# A nanobody interface with Immunity protein 53

## The starting design

The starting design is a 124-residue nanobody (VHH) modelled in complex with Immunity protein 53 from Bacteroidota. All structures and changes in binding described here are computed, not measured in the laboratory. Numbering runs sequentially along each chain and follows no antibody convention.

Target sequence: MNQGTEERLKEYSWHDCPVYSFKFDDNFSLDIDYILEWKLEKGNSYKYLIAPASLEFIEVTALKINIETSFVNGFEIDRIEYSNGTWGIYLQEGKIEFKAKDFLQKIRKDPIWKTNQFLSEIERN

Starting nanobody: EVQLVESGGGLVRAGGSLRLSCAASLRGLKGVRIILGWFRQDPGKEREFVAAIKRGGDSTSYPDSVKGRFTISKDNARNAVYLQMNNLKPEDTAVYYCAVHVQPRGSDDGYHYWGQGTQVTVSS

Modelled complex:
């Protein structure tokens, strides 16, 4: 039994986080640019504190992926929903639905401040 | 394509509360990241940031001057943005503007659309 999943979810906000890879092995995982903080700067421009992160889902079953894109740039998370072991990852480009026991997110590098919500390939690796 | 209409301003005594509303039509905005917000301005002064919320999720940002007293919220079903202002002080007197910040994906720069403003006056 996975205690505290809903409580731990409250610590996260995935809106606008770019997704740049999906991985299917023992777990289902996404590599994302995770936005830890944002604020208004002088000149009415926003800045974002971003780190590359791995978002993993444990014991995934009933996986459905429905994604269609008309853009060459990557996918971005709109929101992630959870209810009684059922997960929905909503993207502007589509939807990923599945059952999973739990999730884990790991930050892979120290965060950096950016003027947009997107890391370069070098900044991710 | 962006239309912003504020309401809810008025006169209130210090220590009181007021709730501002903004009807925000965002039709035609695709491929952009959107932040909803409130700013305020006294005559002859620069516009001051008051509150912001991402269109998706519940992530917010406030300056220290209003933190703990003001709360921004949104109602997706009504296409509305709100500012709940509690424990109001005379220095909160200003014209309050609803704002929508738009940043195209992949751009380093964004820009604001502004409403016409609503007057808030806090008396002693």
């Amino acid at each position: 039994m996975n205690q505290g999943t809903e409580e731990r979810l409250k610590e996260y906000s995935w809106h606008d986080c770019p997704v740049y890879s999906f991985k299917f092995d023992d777990n289902f995982s996404l590599d994302i640019d995770y936005i830890l903080e944002w604020k208004l700067e002088k000149g009415n421009s926003y800045k974002y504190l971003i780190a590359p992160a791995s978002l993993e889902f444990i014991e995934v079953t009933a996986l459905k992926i429905n994604i269609e894109t008309s853009f060459v740039n990557g996918f971005e998370i709109d929101r992630i929903e959870y209810s009684n072991g059922t997960w929905g990852i909503y993207l502007q480009e589509g939807k990923i639905e599945f059952k999973a026991k739990d999730f884990l997110q790991k930050i892979r590098k120290d965060p950096i401040w950016k003027t947009n919500q997107f890391l370069s390939e070098i900044e991710r690796n | 394509e962006v239309q912003l209409v504020e309401s809810g301003g008025g006169l209130v005594r210090a220590g009181g509360s007021l709730r501002l509303s903004c009807a925000a039509s965002l039709r035609g905005l695709k491929g952009v990241r959107i932040i909803l917000g409130w700013f305020r301005q006294d005559p002859g002064k620069e516009r001051e940031f008051v509150a912001a919320i991402k269109r998706g999720g519940d992530s917010t940002s406030y300056p220290d001057s209003v933190k703990g007293r003001f709360t921004i919220s949104k109602d997706n079903a009504r296409n509305a943005v709100y500012l709940q202002m509690n424990n109001l002080k005379p220095e909160d007197t200003a014209v309050y503007y609803c704002a929508v910040h738009v940043q195209p994906r992949g751009s380093d720069d964004g820009y604001h659309y502004w409403g016409q403003g609503t007057q808030v006056t806090v008396s002693s």

The binder's Ile35, Ala52, Lys54, Ser59 and Ser61 gather around target Trp38, while Ile35 and His101 rest on target Tyr46. Framework residues Phe39 and Phe49 cover target Leu40. Polar contacts adjoin this hydrophobic patch, including salt bridges from the binder's Arg33, Lys54 and Arg105 to acidic target residues.

Each candidate carries one replacement and is compared with the incumbent, the best design up to that point.

## The CDR1 edge and the CDR2 turn

Gly31Tyr, in CDR1, raises predicted affinity. The glycine has no stable contact with the target, whereas the tyrosine lies against target Gln92 and Glu93 and forms a backbone hydrogen bond with Gln92. Its broad ring probably adds buried surface at an unused edge. This candidate becomes the incumbent.

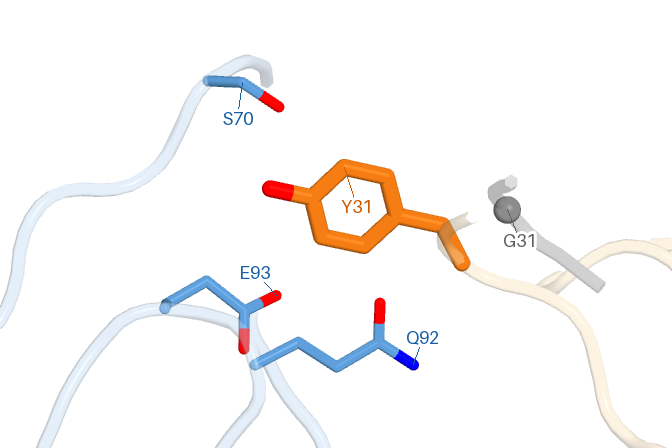
Gly31Tyr near target Ser70, Gln92 and Glu93, with the old side chain gray, the new one orange and target residues blue. Here and below, any dashes link polar atoms that lie close in one sampled model; only those that persist from model to model count as bonds in the text.

With Gly56Ser, in CDR2, predicted affinity is far lower. The glycine makes a backbone hydrogen bond with target His15, but the serine candidate cannot be placed on the target with confidence, so there are no new contacts to interpret. Glycine permits close approaches and backbone angles that other residues find difficult, and this turn may depend on that freedom.

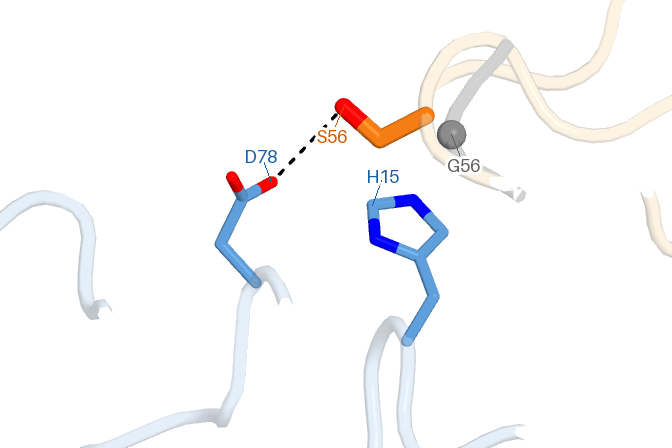
Gly56Ser beside target His15 and Asp78.

Tyr31Asn lowers predicted affinity. The asparagine only grazes target Gln92, giving up both the backbone hydrogen bond and the tyrosine's packing on Gln92 and Glu93. Although this part of the target is polar, a small polar side chain apparently cannot stand in for the ring's surface. Tyr31 stays.

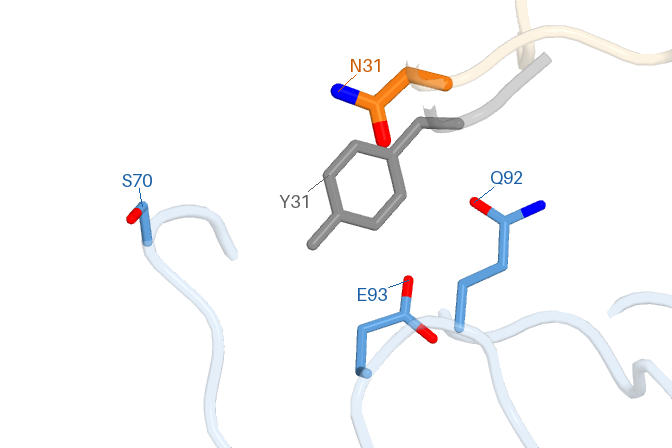
Tyr31Asn with target Ser70, Gln92 and Glu93.

## The aromatic patch and its borders

Predicted affinity falls sharply with His101Ser, in CDR3. The histidine rests on target Tyr46, and with serine in its place no reliable binding arrangement emerges. Losing a ring-to-ring contact is a plausible cause, though the histidine could also be supporting the shape of its own loop.

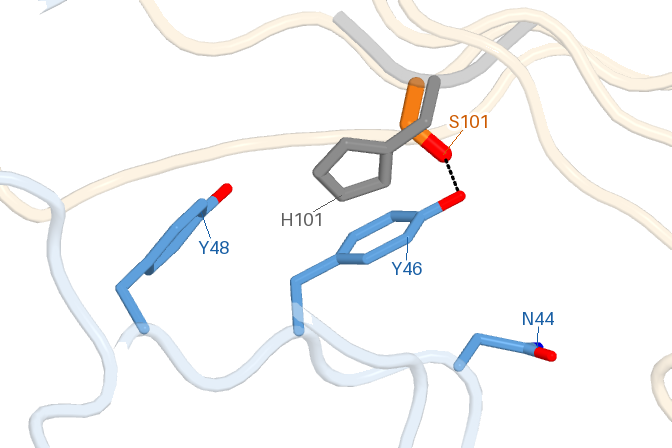
His101Ser with target Asn44, Tyr46 and Tyr48.

Lys54Leu, in CDR2, leaves predicted affinity about the same. The lysine packs on target Trp38, forms a salt bridge with Asp16 and hydrogen bonds to Gln117. Leucine keeps only the Trp38 contact and adds packing on His15. Elsewhere, binder Tyr31 reaches target Phe71, binder Arg105 reaches target Phe118, and binder Asp108 hydrogen bonds to target Thr115, while binder Arg33 loses its salt bridge with target Glu76. These gains and losses may cancel, and Lys54 is retained.

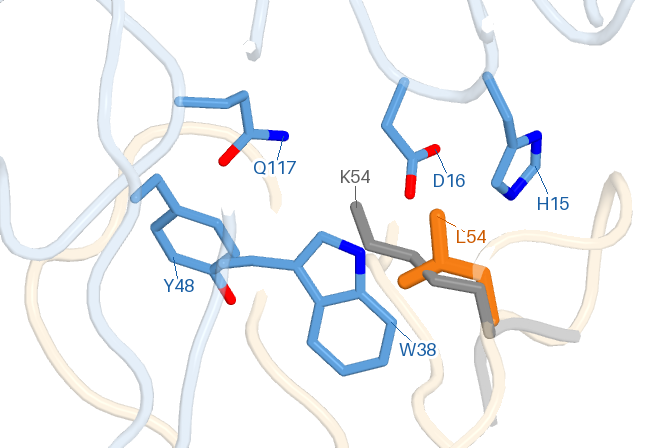
Lys54Leu among target His15, Asp16, Trp38, Tyr48 and Gln117.

For Ser61Phe, also in CDR2, predicted affinity is essentially unchanged. Serine touches only target Trp38, and phenylalanine extends the packing to Lys39 and Leu40. The contacts do not explain why this wider coverage brings no benefit. The incumbent keeps its serine.

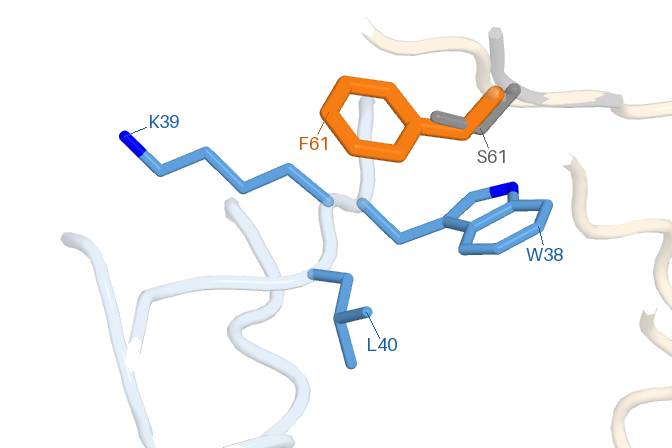
Ser61Phe against target Trp38, Lys39 and Leu40.

The CDR3 replacement Asp108Gln gives lower predicted affinity. The aspartate hydrogen bonds to target Asn116, whereas the longer, neutral glutamine merely brushes Thr115 and Asn116. The likely cost is the loss of a contact with nothing substantial to replace it, and Asp108 remains.

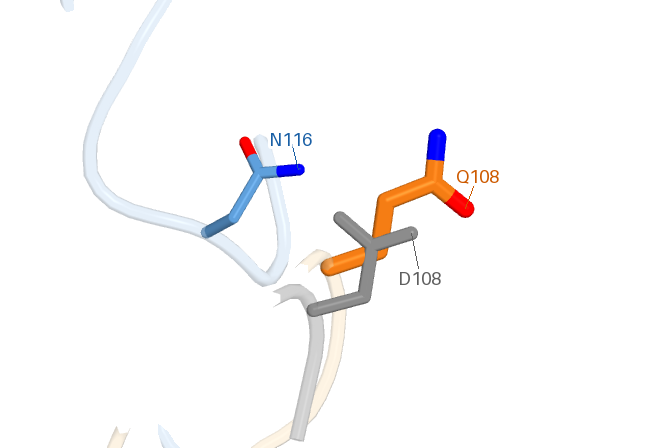
Asp108Gln next to target Asn116.

Predicted affinity is higher with Ser61Ile. Where serine meets only target Trp38, isoleucine packs on Trp38, Lys39 and Tyr46. The gain comes even though binder Lys54 loses its salt bridge with target Asp16 and its hydrogen bond to Gln117. Phenylalanine at position 61 reaches Leu40 instead of Tyr46, which suggests that shape matters here: a compact, branched side chain may fit against both target rings better than a large flat one. Ile61 is carried forward alongside Tyr31.

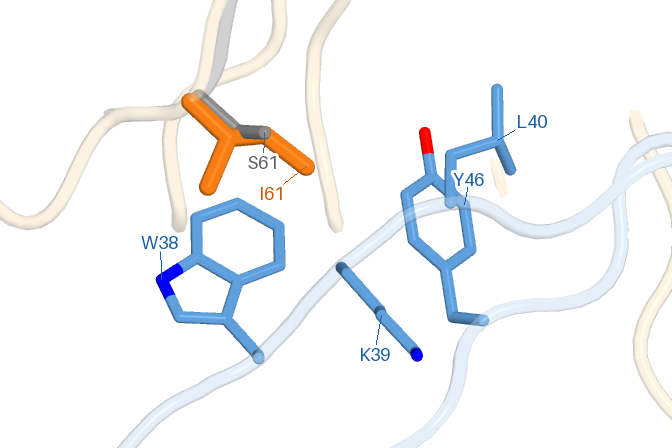
Ser61Ile with target Trp38, Lys39, Leu40 and Tyr46.

## Around target His15, Asp16 and Gln117

Gly56Thr results in lower predicted affinity. The threonine preserves the backbone hydrogen bond with target His15 and also packs against that residue. Binder Lys54 regains its salt bridge with target Asp16, but binder Gln103 loses a hydrogen bond to the backbone of target Thr115. The local contacts alone do not account for the decline. As with serine, a side chain may strain the turn or nudge the binder out of position.

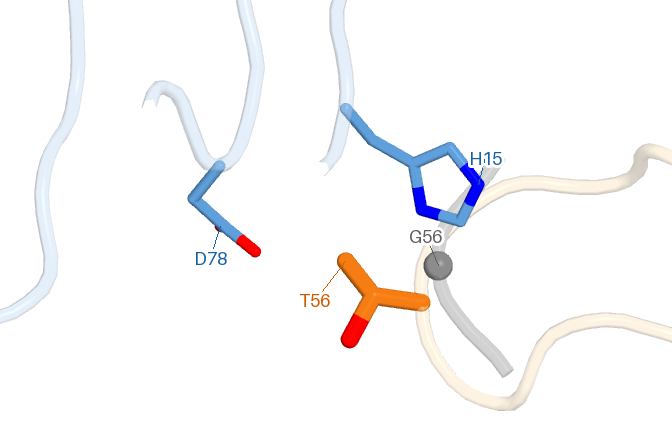
Gly56Thr beside target His15 and Asp78.

Arg33His, in CDR1, yields higher predicted affinity. The arginine packs on target Asp16 and Gln117 and forms a salt bridge with Glu76. Histidine packs on all of them and hydrogen bonds to Glu76 and Gln117. Its compact ring, able to donate and accept hydrogen bonds, seems to suit this polar site better than a long charged side chain, despite the nearby acids. The new incumbent carries Tyr31, His33 and Ile61.

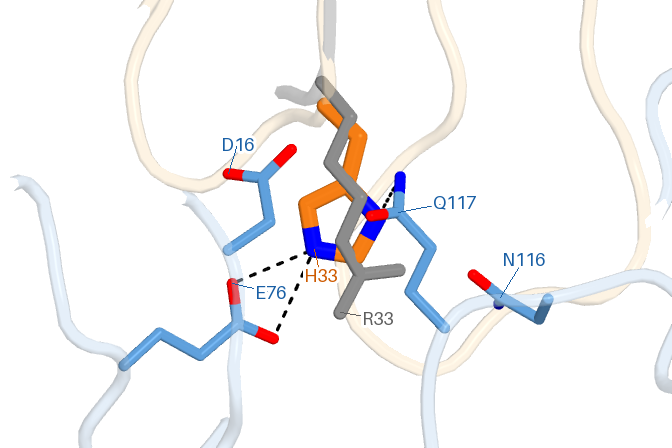
Arg33His among target Asp16, Glu76, Asn116 and Gln117.

With Lys54Phe, predicted affinity drops. In this incumbent the lysine packs on target Trp38 and again hydrogen bonds to Gln117. Phenylalanine gives up that bond and packs on His15, Trp38 and Tyr48. The binder's Arg105 and Asp108 gain packing on target Phe118 and Thr115, respectively, but its Gly56 loses the backbone hydrogen bond with target His15. Leucine also lacks the Gln117 bond and is tolerated in the earlier background, so the more likely problem is a rigid ring disturbing the neighbouring turn. Lys54 stays.

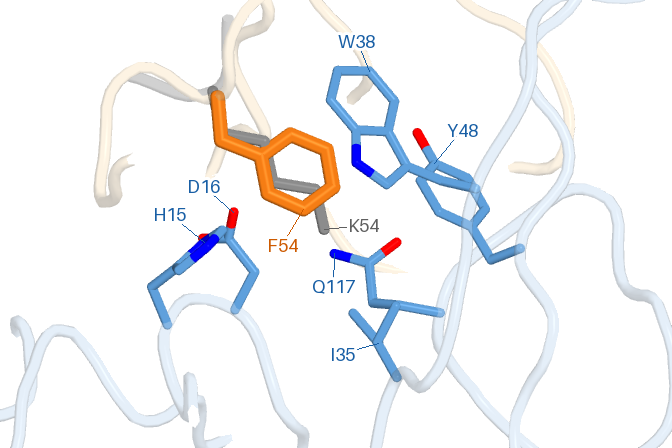
Lys54Phe with target His15, Asp16, Ile35, Trp38, Tyr48 and Gln117.

Gly56Ser, now made in the incumbent bearing His33 and Ile61, lowers predicted affinity, though less severely than before. The serine packs on target His15 without the glycine's backbone hydrogen bond, and binder Ile35 loses contact with target Tyr48. Because threonine keeps that bond and is also unfavorable, the shared difficulty is probably the presence of a side chain at all. Gly56 is retained.

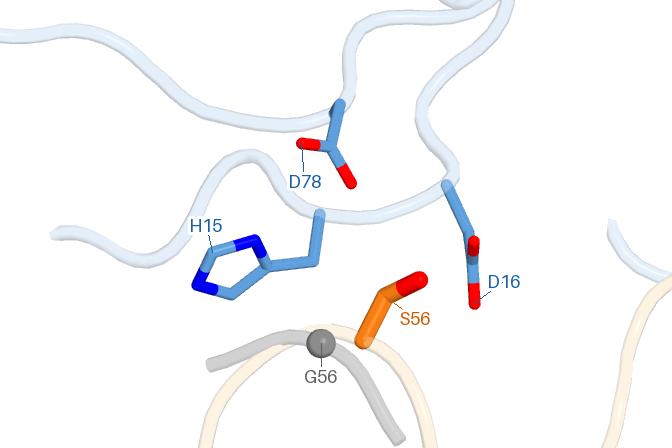
Gly56Ser near target His15, Asp16 and Asp78.

## The periphery and the Glu76 site

Lys30Thr, in CDR1, makes little difference to predicted affinity. Both residues have only glancing contact with target Gln92, so neither length nor charge appears to matter much here. Binder Ile35 loses its packing on target Tyr48 without evident cost. The incumbent is unchanged.

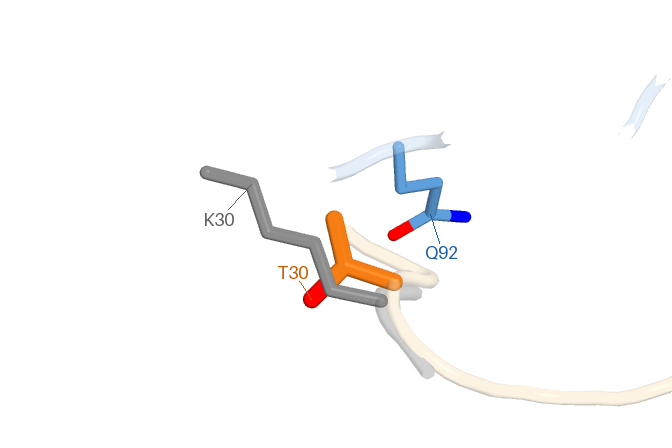
Lys30Thr near target Gln92.

Predicted affinity holds steady with Ile53Val, in CDR2. Isoleucine and valine alike scarcely meet target Trp38, so removing a methylene group probably takes almost nothing from the interface. With no advantage to the valine, Ile53 remains.

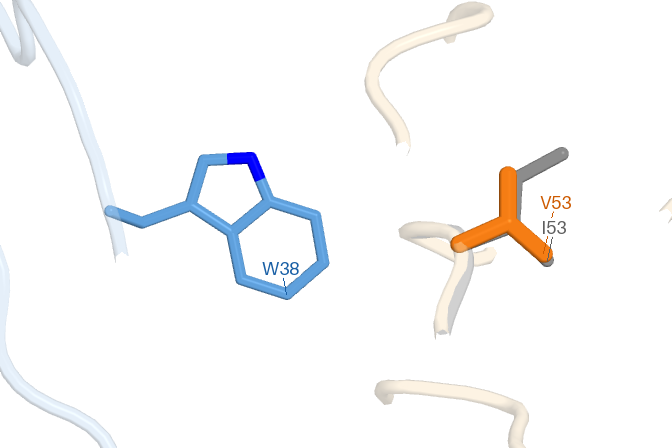
Ile53Val near target Trp38.

Asp108Tyr gives about the same predicted affinity as the incumbent. By this stage the aspartate has only slight contact with target Thr115 and Asn116, and the tyrosine packs on Asn116 and Phe118. Unlike the earlier glutamine, it has no hydrogen bond to forfeit and supplies some packing, which may explain why it is tolerated. It offers no clear gain and is not adopted.

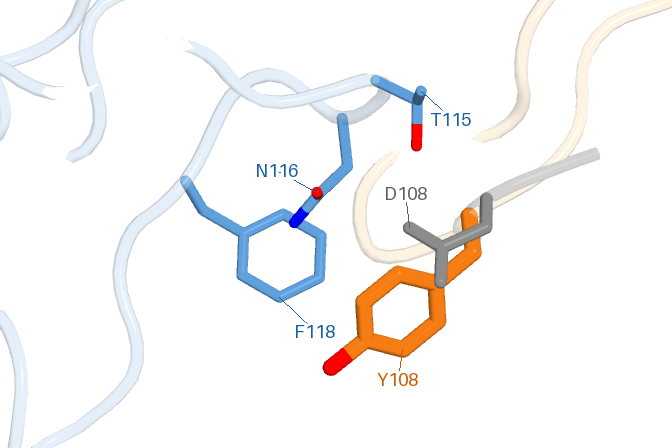
Asp108Tyr with target Thr115, Asn116 and Phe118.

His33Phe leads to lower predicted affinity. Phenylalanine packs on the same target residues as histidine, namely Asp16, Glu76 and Gln117, but cannot form the hydrogen bonds to Glu76 and Gln117. Binder Tyr31 also loses its packing and backbone hydrogen bond with target Gln92. A ring alone therefore seems insufficient at this polar site, and His33 is kept.

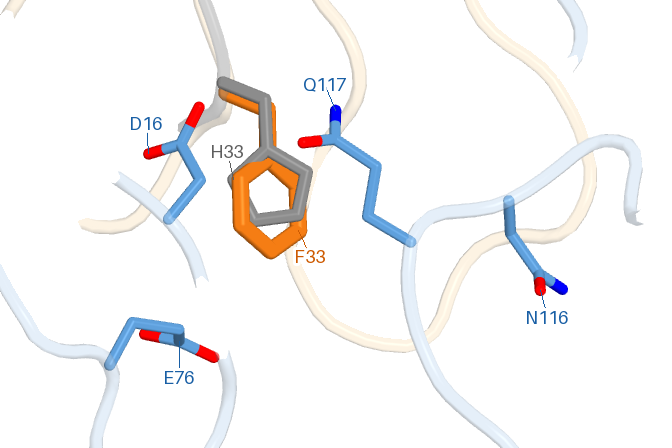
His33Phe among target Asp16, Glu76, Asn116 and Gln117.

## The final complex

The best design overall is Gly31Tyr + Arg33His + Ser61Ile. Its predicted affinity is far higher than that of the starting design, and its interface is modelled with confidence.

Final nanobody: EVQLVESGGGLVRAGGSLRLSCAASLRGLKYVHIILGWFRQDPGKEREFVAAIKRGGDSTIYPDSVKGRFTISKDNARNAVYLQMNNLKPEDTAVYYCAVHVQPRGSDDGYHYWGQGTQVTVSS

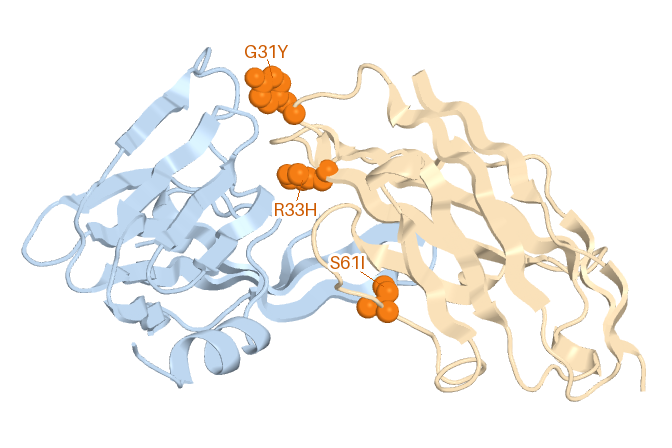
The whole final complex, with the target pale blue, the binder pale orange and the side chains that differ from the start shown as orange spheres.

## What the target wants from a binder

The predictions favor close packing over the patch formed by target Trp38, Leu40 and Tyr46. The binder supplies it through Ile35, Phe39, Phe49, Ala52, Ile61 and His101, with Ser59 hydrogen bonding to target Trp38. At binder position 61, branched isoleucine is preferred to serine, while phenylalanine adds nothing. Position 101 favors its histidine ring strongly over serine.

On the polar side, the predictions favor histidine at binder position 33, where it hydrogen bonds to target Glu76 and Gln117, and tyrosine at position 31 to cover target Gln92. Binder Arg105 maintains salt bridges with target Glu76 and Glu93, although its importance is untested. Position 56 favors glycine beside target His15, and position 54 accepts lysine or leucine. Positions 30 and 53 tolerate the replacements tried, and position 108 accepts aspartate or tyrosine.

The predictions argue against adding a side chain at binder position 56, shrinking the rings at 31 or 101, placing phenylalanine at 33 or 54, and trading a hydrogen-bonded Asp108 for glutamine. Extra packing alone does not reliably raise predicted affinity; the favored side chains appear to match both the shape and the polarity of the target surface they meet.